Substitutions in a minibinder against a bacterial MmcQ/YjbR family DNA-binding protein

Target sequence: MPRRIPQTLTTVRRLALALPGVEEGPCYGTPGFRVRGKFLARLWEDGETLVVKCGDDERDFRMQADPTTFFTTAHYRGYPTVLVRLTRVRAADLRDILEQAWRRSAPKRLIAEYENRGAGTKRRA

Starting binder: MNLEKLTAEDLMLLMIELFDMDEDGELSDDEKKFYKKAVAYEKKFQKQEAIEWVKKHGKLKGQ

In silico complex, binder last:
């Protein structure tokens, strides 16, 4: 059985703060992250679920592909969010969903700067 | 709408929605005024959150 390390707030912190302009702070009662003041993600009070900004198509795809990890509730339905069970999500998926959330919230200028650096560097790394 | 009556979670969801509408240019003049008030309220809310967090835990690491 492959060894799997559950993702935690420490993992989220590392991944989110690596994105340009992201800052951590108290966010509606729990730790959370914003890019230039715009919502990115916050921890649910259970300490094991992350609320992440997410477009409708991406949310539906992730929920269909892995419904025990990605879900929503009646309360969150209709908002561009998805709920992520940190104890189940793979690190690569967590990184990807945070980057997509960042792209939806970050100023266009900041995204362009990131893509100029990332397009030349990330594809080669 | 009475911002004081919202739960923290509902305030979060409102701010997410208003952000997206503002980015898309979909806010009327009245909604822009409301959005400005909502932003000010959220900042006040966040400042109070930071104060309570420091009282409970000392200070945030890395401050």
């Amino acid at each position: 059985m492959p060894r799997r390390i559950p993702q935690t707030l420490t993992t989220v912190r590392r991944l989110a703060l690596a994105l340009p302009g992201v800052e951590e702070g108290p966010c509606y009662g729990t730790p959370g992250f914003r890019v230039r003041g715009k919502f990115l993600a916050r921890l649910w009070e259970d300490g094991e679920t992350l609320v992440v900004k997410c477009g409708d198509d991406e949310r539906d795809f992730r929920m269909q592909a892995d419904p025990t990890t990605f879900f929503t509730t009646a309360h969150y339905r209709g908002y561009p969010t998805v709920l992520v069970r940190l104890t189940r999500v793979r690190a690569a998926d967590l990184r990807d969903i945070l980057e997509q959330a960042w792209r939806r919230s970050a100023p266009k200028r900041l995204i362009a700067e990131y893509e100029n650096r990332g397009a030349g560097t990330k594809r080669r790394a | 709408m009475n911002l004081e009556k919202l739960t923290a979670e509902d305030l979060m969801l409102l701010m997410i929605e208003l952000f997206d509408m503002d980015e898309d240019g979909e806010l009327s003049d009245d909604e822009k005024k409301f959005y400005k008030k909502a932003v000010a309220y959220e900042k006040k809310f966040q400042k109070q959150e930071a104060i309570e967090w420091v009282k409970k835990h000392g200070k945030l690491k890395g401050q």

All structures and binding outcomes here are computational estimates, and none has been measured.

Variant 1. Is p.Gln46Trp a poorer binder than the incumbent (the best design so far, here the starting one)? Result: Yes, it is predicted to be poorer and is dropped. Gln46, on the binder's second helix, rests against target Arg34. The tryptophan variant cannot be placed reliably on the target, so a poor fit for its bulky ring is only an inference.

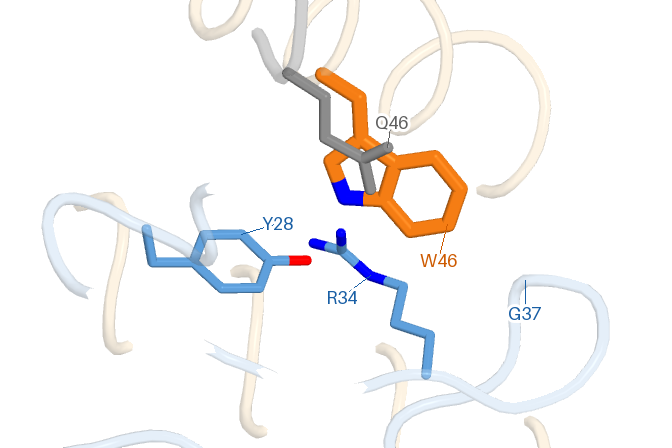
p.Gln46Trp with target Tyr28, Arg34 and Gly37; close-ups show the old side chain in gray, the new one in orange and target residues in blue. In every panel, a dashed line is a polar contact in that particular model; the text counts only contacts that most of the models share.

Variant 2. Is p.Met12Ser a better, worse or equivalent binder? Result: Far worse in the prediction, so the incumbent stays. Met12, on the binder's first helix, nestles among target Tyr28, Phe39, Arg42 and Tyr76. No dependable complex emerges with serine, which is probably too small and polar to fill this largely aromatic site.

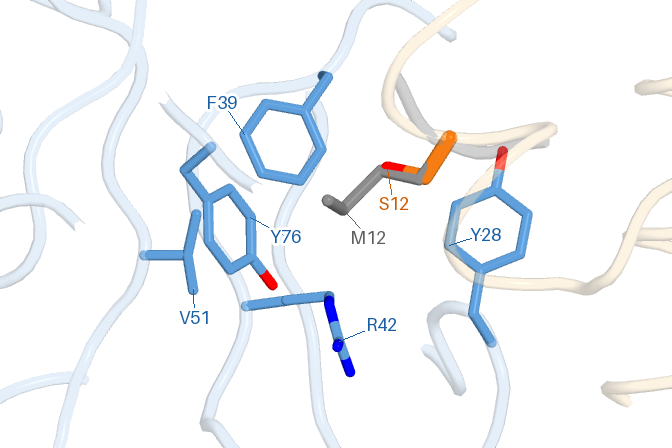
p.Met12Ser with target Tyr28, Phe39, Arg42, Val51 and Tyr76.

Variant 3. Would p.Glu42Asp make the complex more or less stable? Result: More stable, as modelled, and it becomes the incumbent. This second-helix residue keeps its hydrogen bond to target Tyr28 and now also lies against it. The shorter, less flexible acid may hold that bond more favorably.

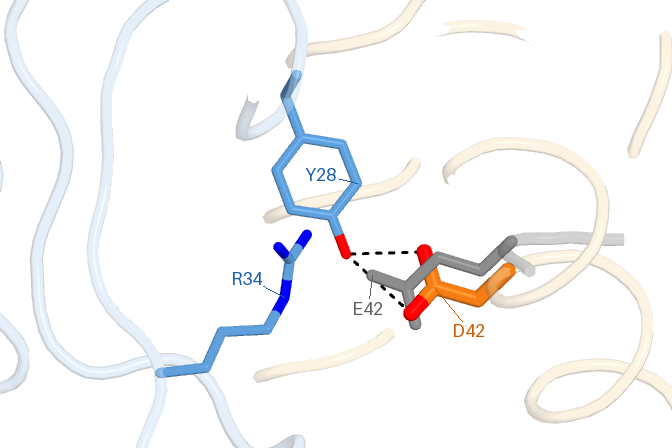
p.Glu42Asp with target Tyr28 and Arg34.

Variant 4. What does p.Met15Val do to the interaction? Result: Nothing notable is predicted, and Met15 stays. This first-helix methionine only grazes target Tyr28, and valine makes no consistent contact, so there seems to be little to lose.

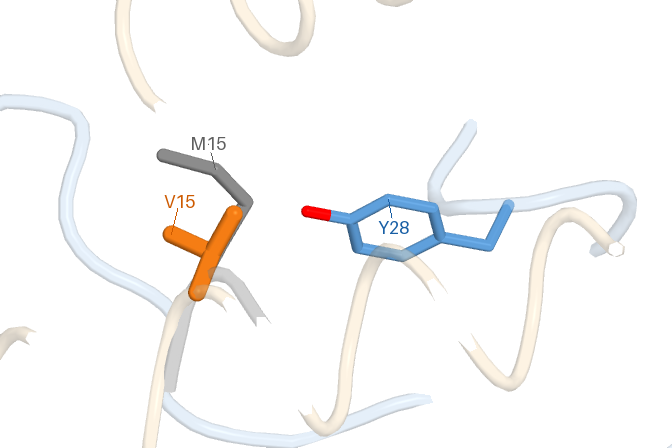
p.Met15Val with target Tyr28.

Variant 5. Is p.Met12Tyr a poorer binder than the incumbent? Result: Yes, it is computed to be much poorer and is discarded. Tyrosine still meets target Phe39, Arg42 and Tyr76, adding a hydrogen bond to the last, but loses target Tyr28. Nearby contacts shift too: binder Asp10 loses its hydrogen bond to target His75 as binder Glu9 gains one. The rigid ring may fit poorly where flexible methionine can adapt.

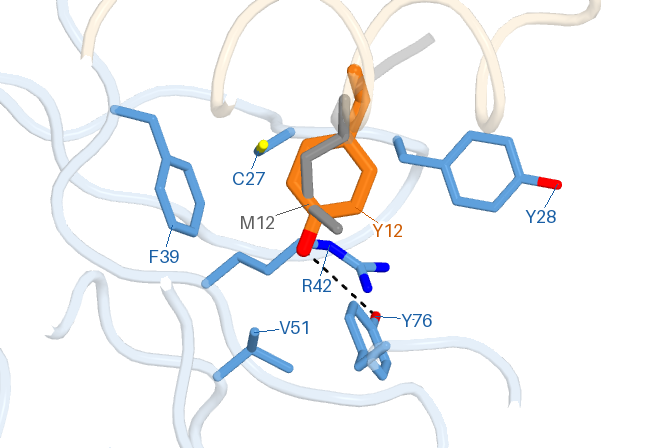
p.Met12Tyr with target Cys27, Tyr28, Phe39, Arg42, Val51 and Tyr76.

Variant 6. How does p.Glu9Phe rate: better, worse or equivalent? Result: A better predicted binder, and it is carried forward. This first-helix position gives up a hydrogen bond to target Tyr76 but stays against target His75 and Tyr76, whose rings plausibly suit an aromatic partner. Among other shifts, binder Glu23 gains salt bridges to target Lys38 and Lys53, so the benefit may not be wholly local.

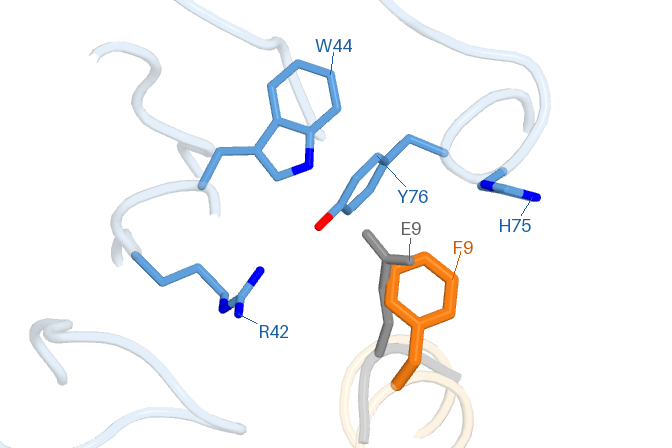
p.Glu9Phe with target Arg42, Trp44, His75 and Tyr76.

Variant 7. With p.Gln46Met, would the complex be more or less stable? Result: Far less stable by prediction, so Gln46 remains. Glutamine contacts target Arg34, while the methionine variant yields no trustworthy binding arrangement. The side chains are similar in size, which suggests that a polar tip matters here.

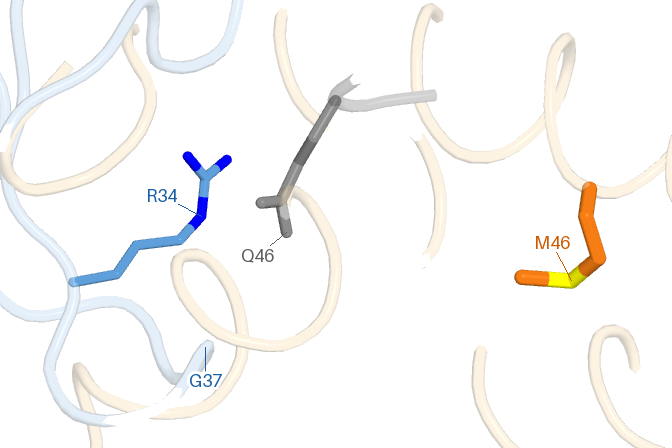
p.Gln46Met, overlaid on the earlier design's pose, with target Arg34 and Gly37.

Variant 8. How does p.Tyr35Phe affect the interaction? Result: It greatly loosens the modelled interaction and is dropped. Tyr35, on the binder's second helix, merely brushes target Lys38, and the variant's placement is uncertain. The contacts do not explain why removing a hydroxyl costs so much.

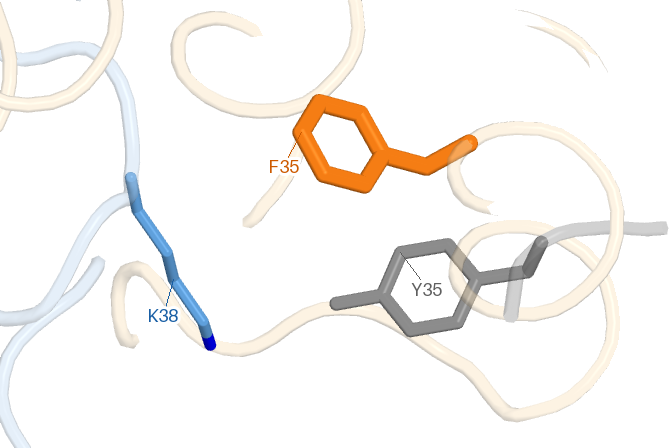
p.Tyr35Phe, overlaid on the earlier design's pose, with target Lys38.

Variant 9. Does p.Phe19Glu bind more poorly than the incumbent? Result: No, it is predicted to bind better and takes over. Like phenylalanine, this first-helix glutamate lies against target Lys38, but it adds a hydrogen bond to the backbone of target Phe39. Binder Asp20 and Asp22 gain salt bridges to target Lys53 and Lys38 respectively, while binder Glu23 loses its bridge to Lys53. An acid probably suits this positively charged patch better than a nonpolar ring does.

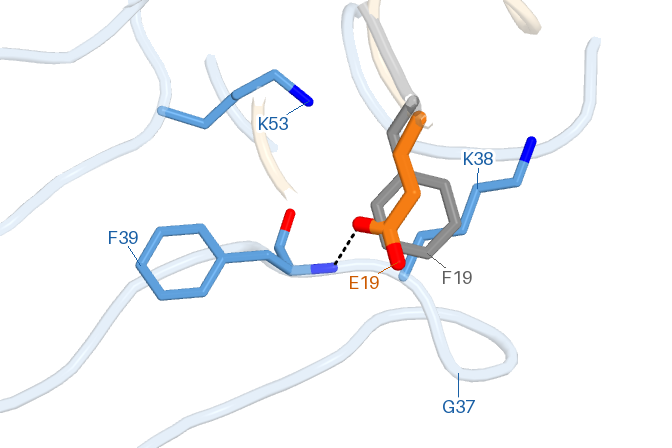
p.Phe19Glu with target Gly37, Lys38, Phe39 and Lys53.

Variant 10. Is p.Lys61Pro better, worse or equivalent? Result: A better binder by computation, and the new incumbent. Lysine in this binder loop hardly reaches target Glu24, whereas proline settles against target Glu24, Gly25, Pro26 and Pro31. Binder Trp53 also gains contact with target Gly29. The compact ring may both match this proline-bearing surface and steady the loop.

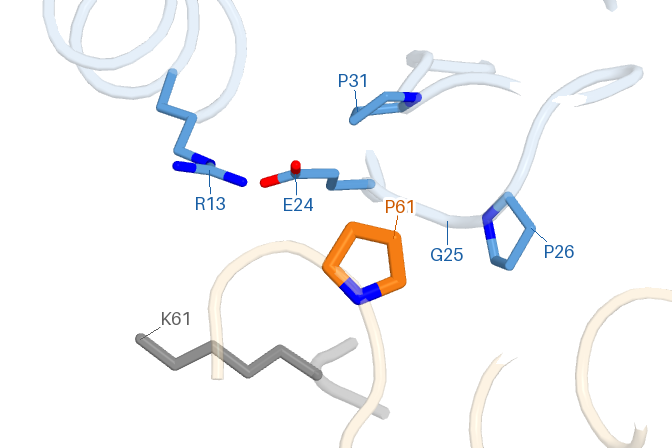
p.Lys61Pro, with the old binder overlaid on the new pose, beside target Arg13, Glu24, Gly25, Pro26 and Pro31.

Variant 11. Would p.Trp53Phe leave the complex more or less stable? Result: About equally stable in the model, and Trp53 stays. The smaller ring on the second helix loses target Gly29 and Thr30 but keeps target Pro26 and Pro31. Aromatic contact with the prolines may be what counts.

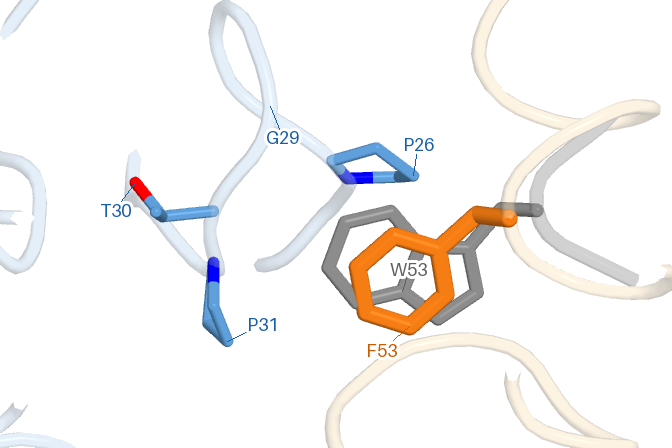
p.Trp53Phe with target Pro26, Gly29, Thr30 and Pro31.

Variant 12. What does p.Asp42Met do to the interaction? Result: It is expected to loosen it, so Asp42 is retained. The hydrogen bond to target Tyr28 disappears, methionine finds no lasting contact, and binder Met12 loses touch with target Phe39. This position appears to favor a short hydrogen-bond acceptor.

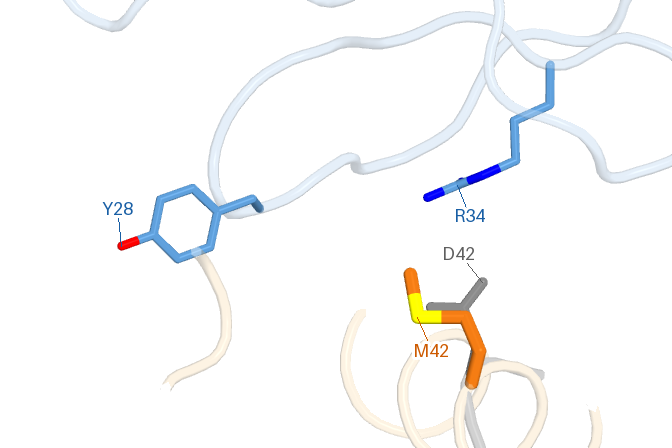
p.Asp42Met with target Tyr28 and Arg34.

Variant 13. Is p.Glu17Gln a poorer binder than the incumbent? Result: No, it is predicted to be equivalent, and Glu17 stays. Both acid and amide lean on target Tyr79 from the first helix, so the charge seems dispensable.

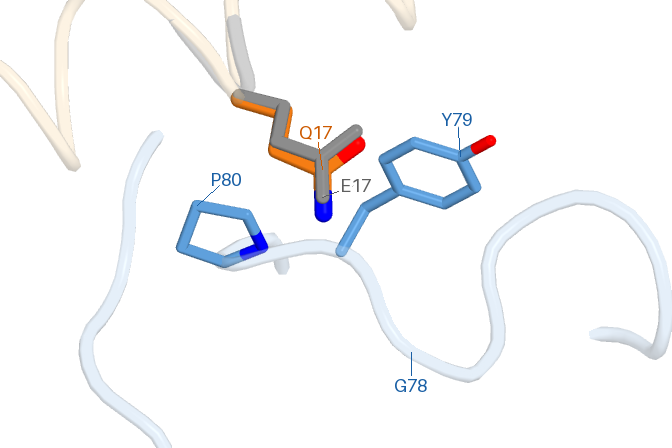
p.Glu17Gln with target Gly78, Tyr79 and Pro80.

Variant 14. Does p.Glu19Asp give a better, worse or equivalent binder? Result: Equivalent, as computed, and Glu19 remains. Aspartate still contacts target Lys38, but the hydrogen bond to the target's Phe39 backbone goes, as does the salt bridge from binder Asp20 to target Lys53. Negative charge at position 19 may matter more than that particular hydrogen bond.

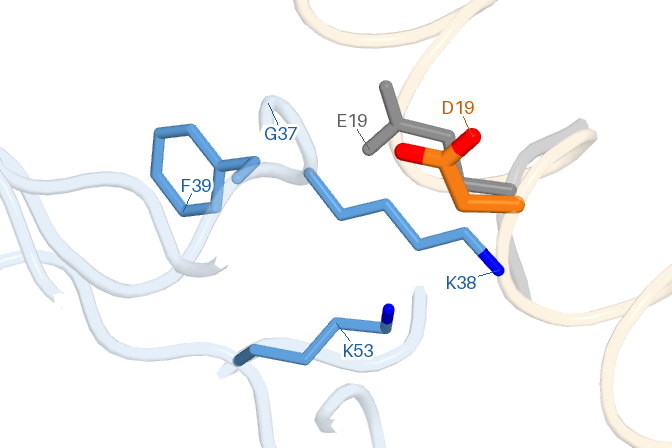
p.Glu19Asp with target Gly37, Lys38, Phe39 and Lys53.

Variant 15. If p.Asp20Asn goes in, is the complex more or less stable? Result: Predicted stability is about the same, and Asp20 stays. Both side chains sit against target Lys53 and Pro80. Asparagine trades salt bridges with target Lys53 and Arg104 for a hydrogen bond to Arg104, while binder Glu23 gains one to target Ser105. These bonds may offset the lost charge.

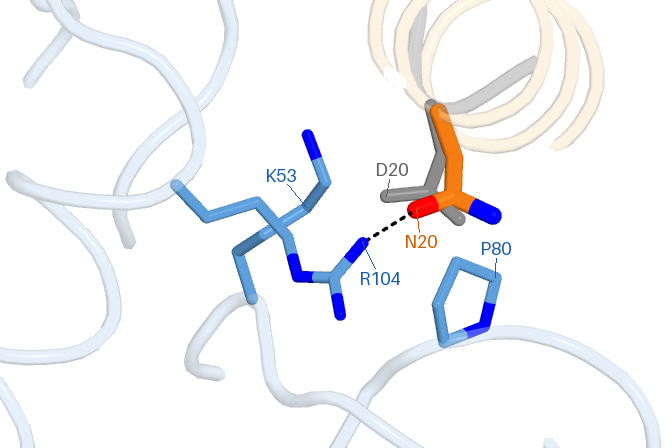
p.Asp20Asn with target Lys53, Pro80 and Arg104.

Variant 16. What effect does p.Gln46Arg have on the interaction? Result: Nothing notable; the modelled interaction holds, and Gln46 is kept. Arginine maintains contact with target Arg34 and hydrogen-bonds to the backbone of target Gly37, perhaps compensating for the like charges brought together. Set beside tryptophan and methionine, it suggests a preference for a flexible side chain with a polar end.

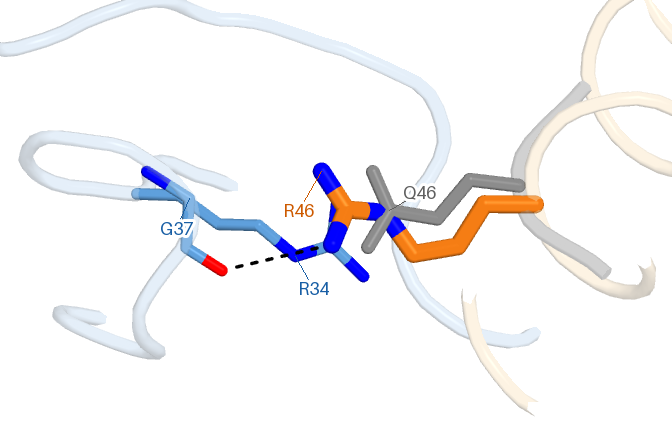
p.Gln46Arg with target Arg34 and Gly37.

Variant 17. Is p.Glu17Met a poorer binder than the incumbent? Result: No, its predicted binding is equivalent, and the incumbent stands. Methionine rests on target Tyr79 as glutamate does, so this contact apparently accepts long side chains of quite different polarity.

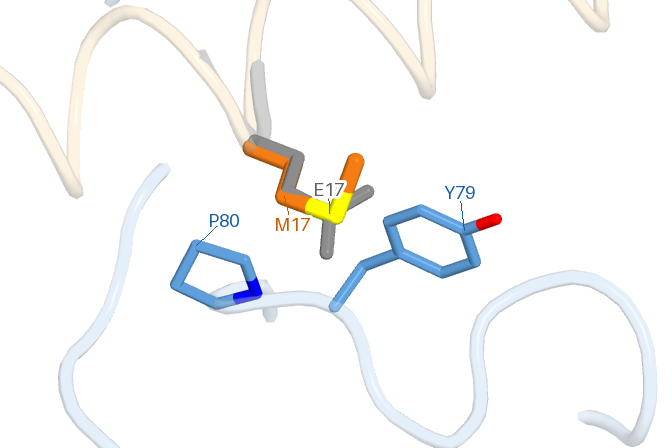
p.Glu17Met with target Tyr79 and Pro80.

The best design in the series carries p.Glu9Phe + p.Phe19Glu + p.Glu42Asp + p.Lys61Pro. It is predicted to bind far better than the starting binder, with a confidently modelled interface.

Final binder: MNLEKLTAFDLMLLMIELEDMDEDGELSDDEKKFYKKAVAYDKKFQKQEAIEWVKKHGKLPGQ

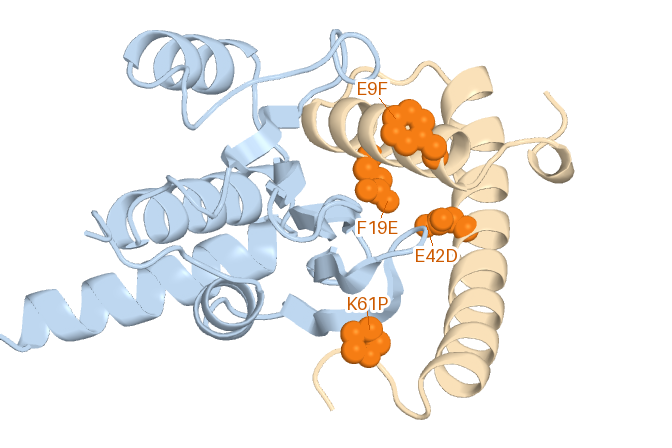
The whole final complex, with the target in pale blue, the binder in pale orange and side chains that differ from the start as orange spheres.

Against this target, the predictions favor a first helix that is nonpolar along one stretch and acidic along the next. Binder Phe9 offers a ring to target His75 and Tyr76, while Met12 fits among target Tyr28, Phe39, Arg42 and Tyr76. Binder Leu11, Leu13 and Ile16 extend this face, though no variant tests them. Further along, binder Glu19, Asp20, Asp22 and Glu23 meet the basic patch of target Lys38, Lys53 and Arg104. Aspartate at 19 or asparagine at 20 serves about equally well, and positions 15 and 17 tolerate the substitutions tried.

On the second helix, the predictions favor a short acid at 42 to hydrogen-bond with target Tyr28, glutamine or arginine at 46 beside target Arg34, and an aromatic ring at 53 against target Pro26 and Pro31. Binder Phe45 and Glu49, both untested, also engage target Tyr28, and proline at loop position 61 adds packing on the target's prolines. The predictions argue against serine or tyrosine at binder position 12, methionine at 42, methionine or tryptophan at 46, and removing the hydroxyl of binder Tyr35, however little that residue touches the target.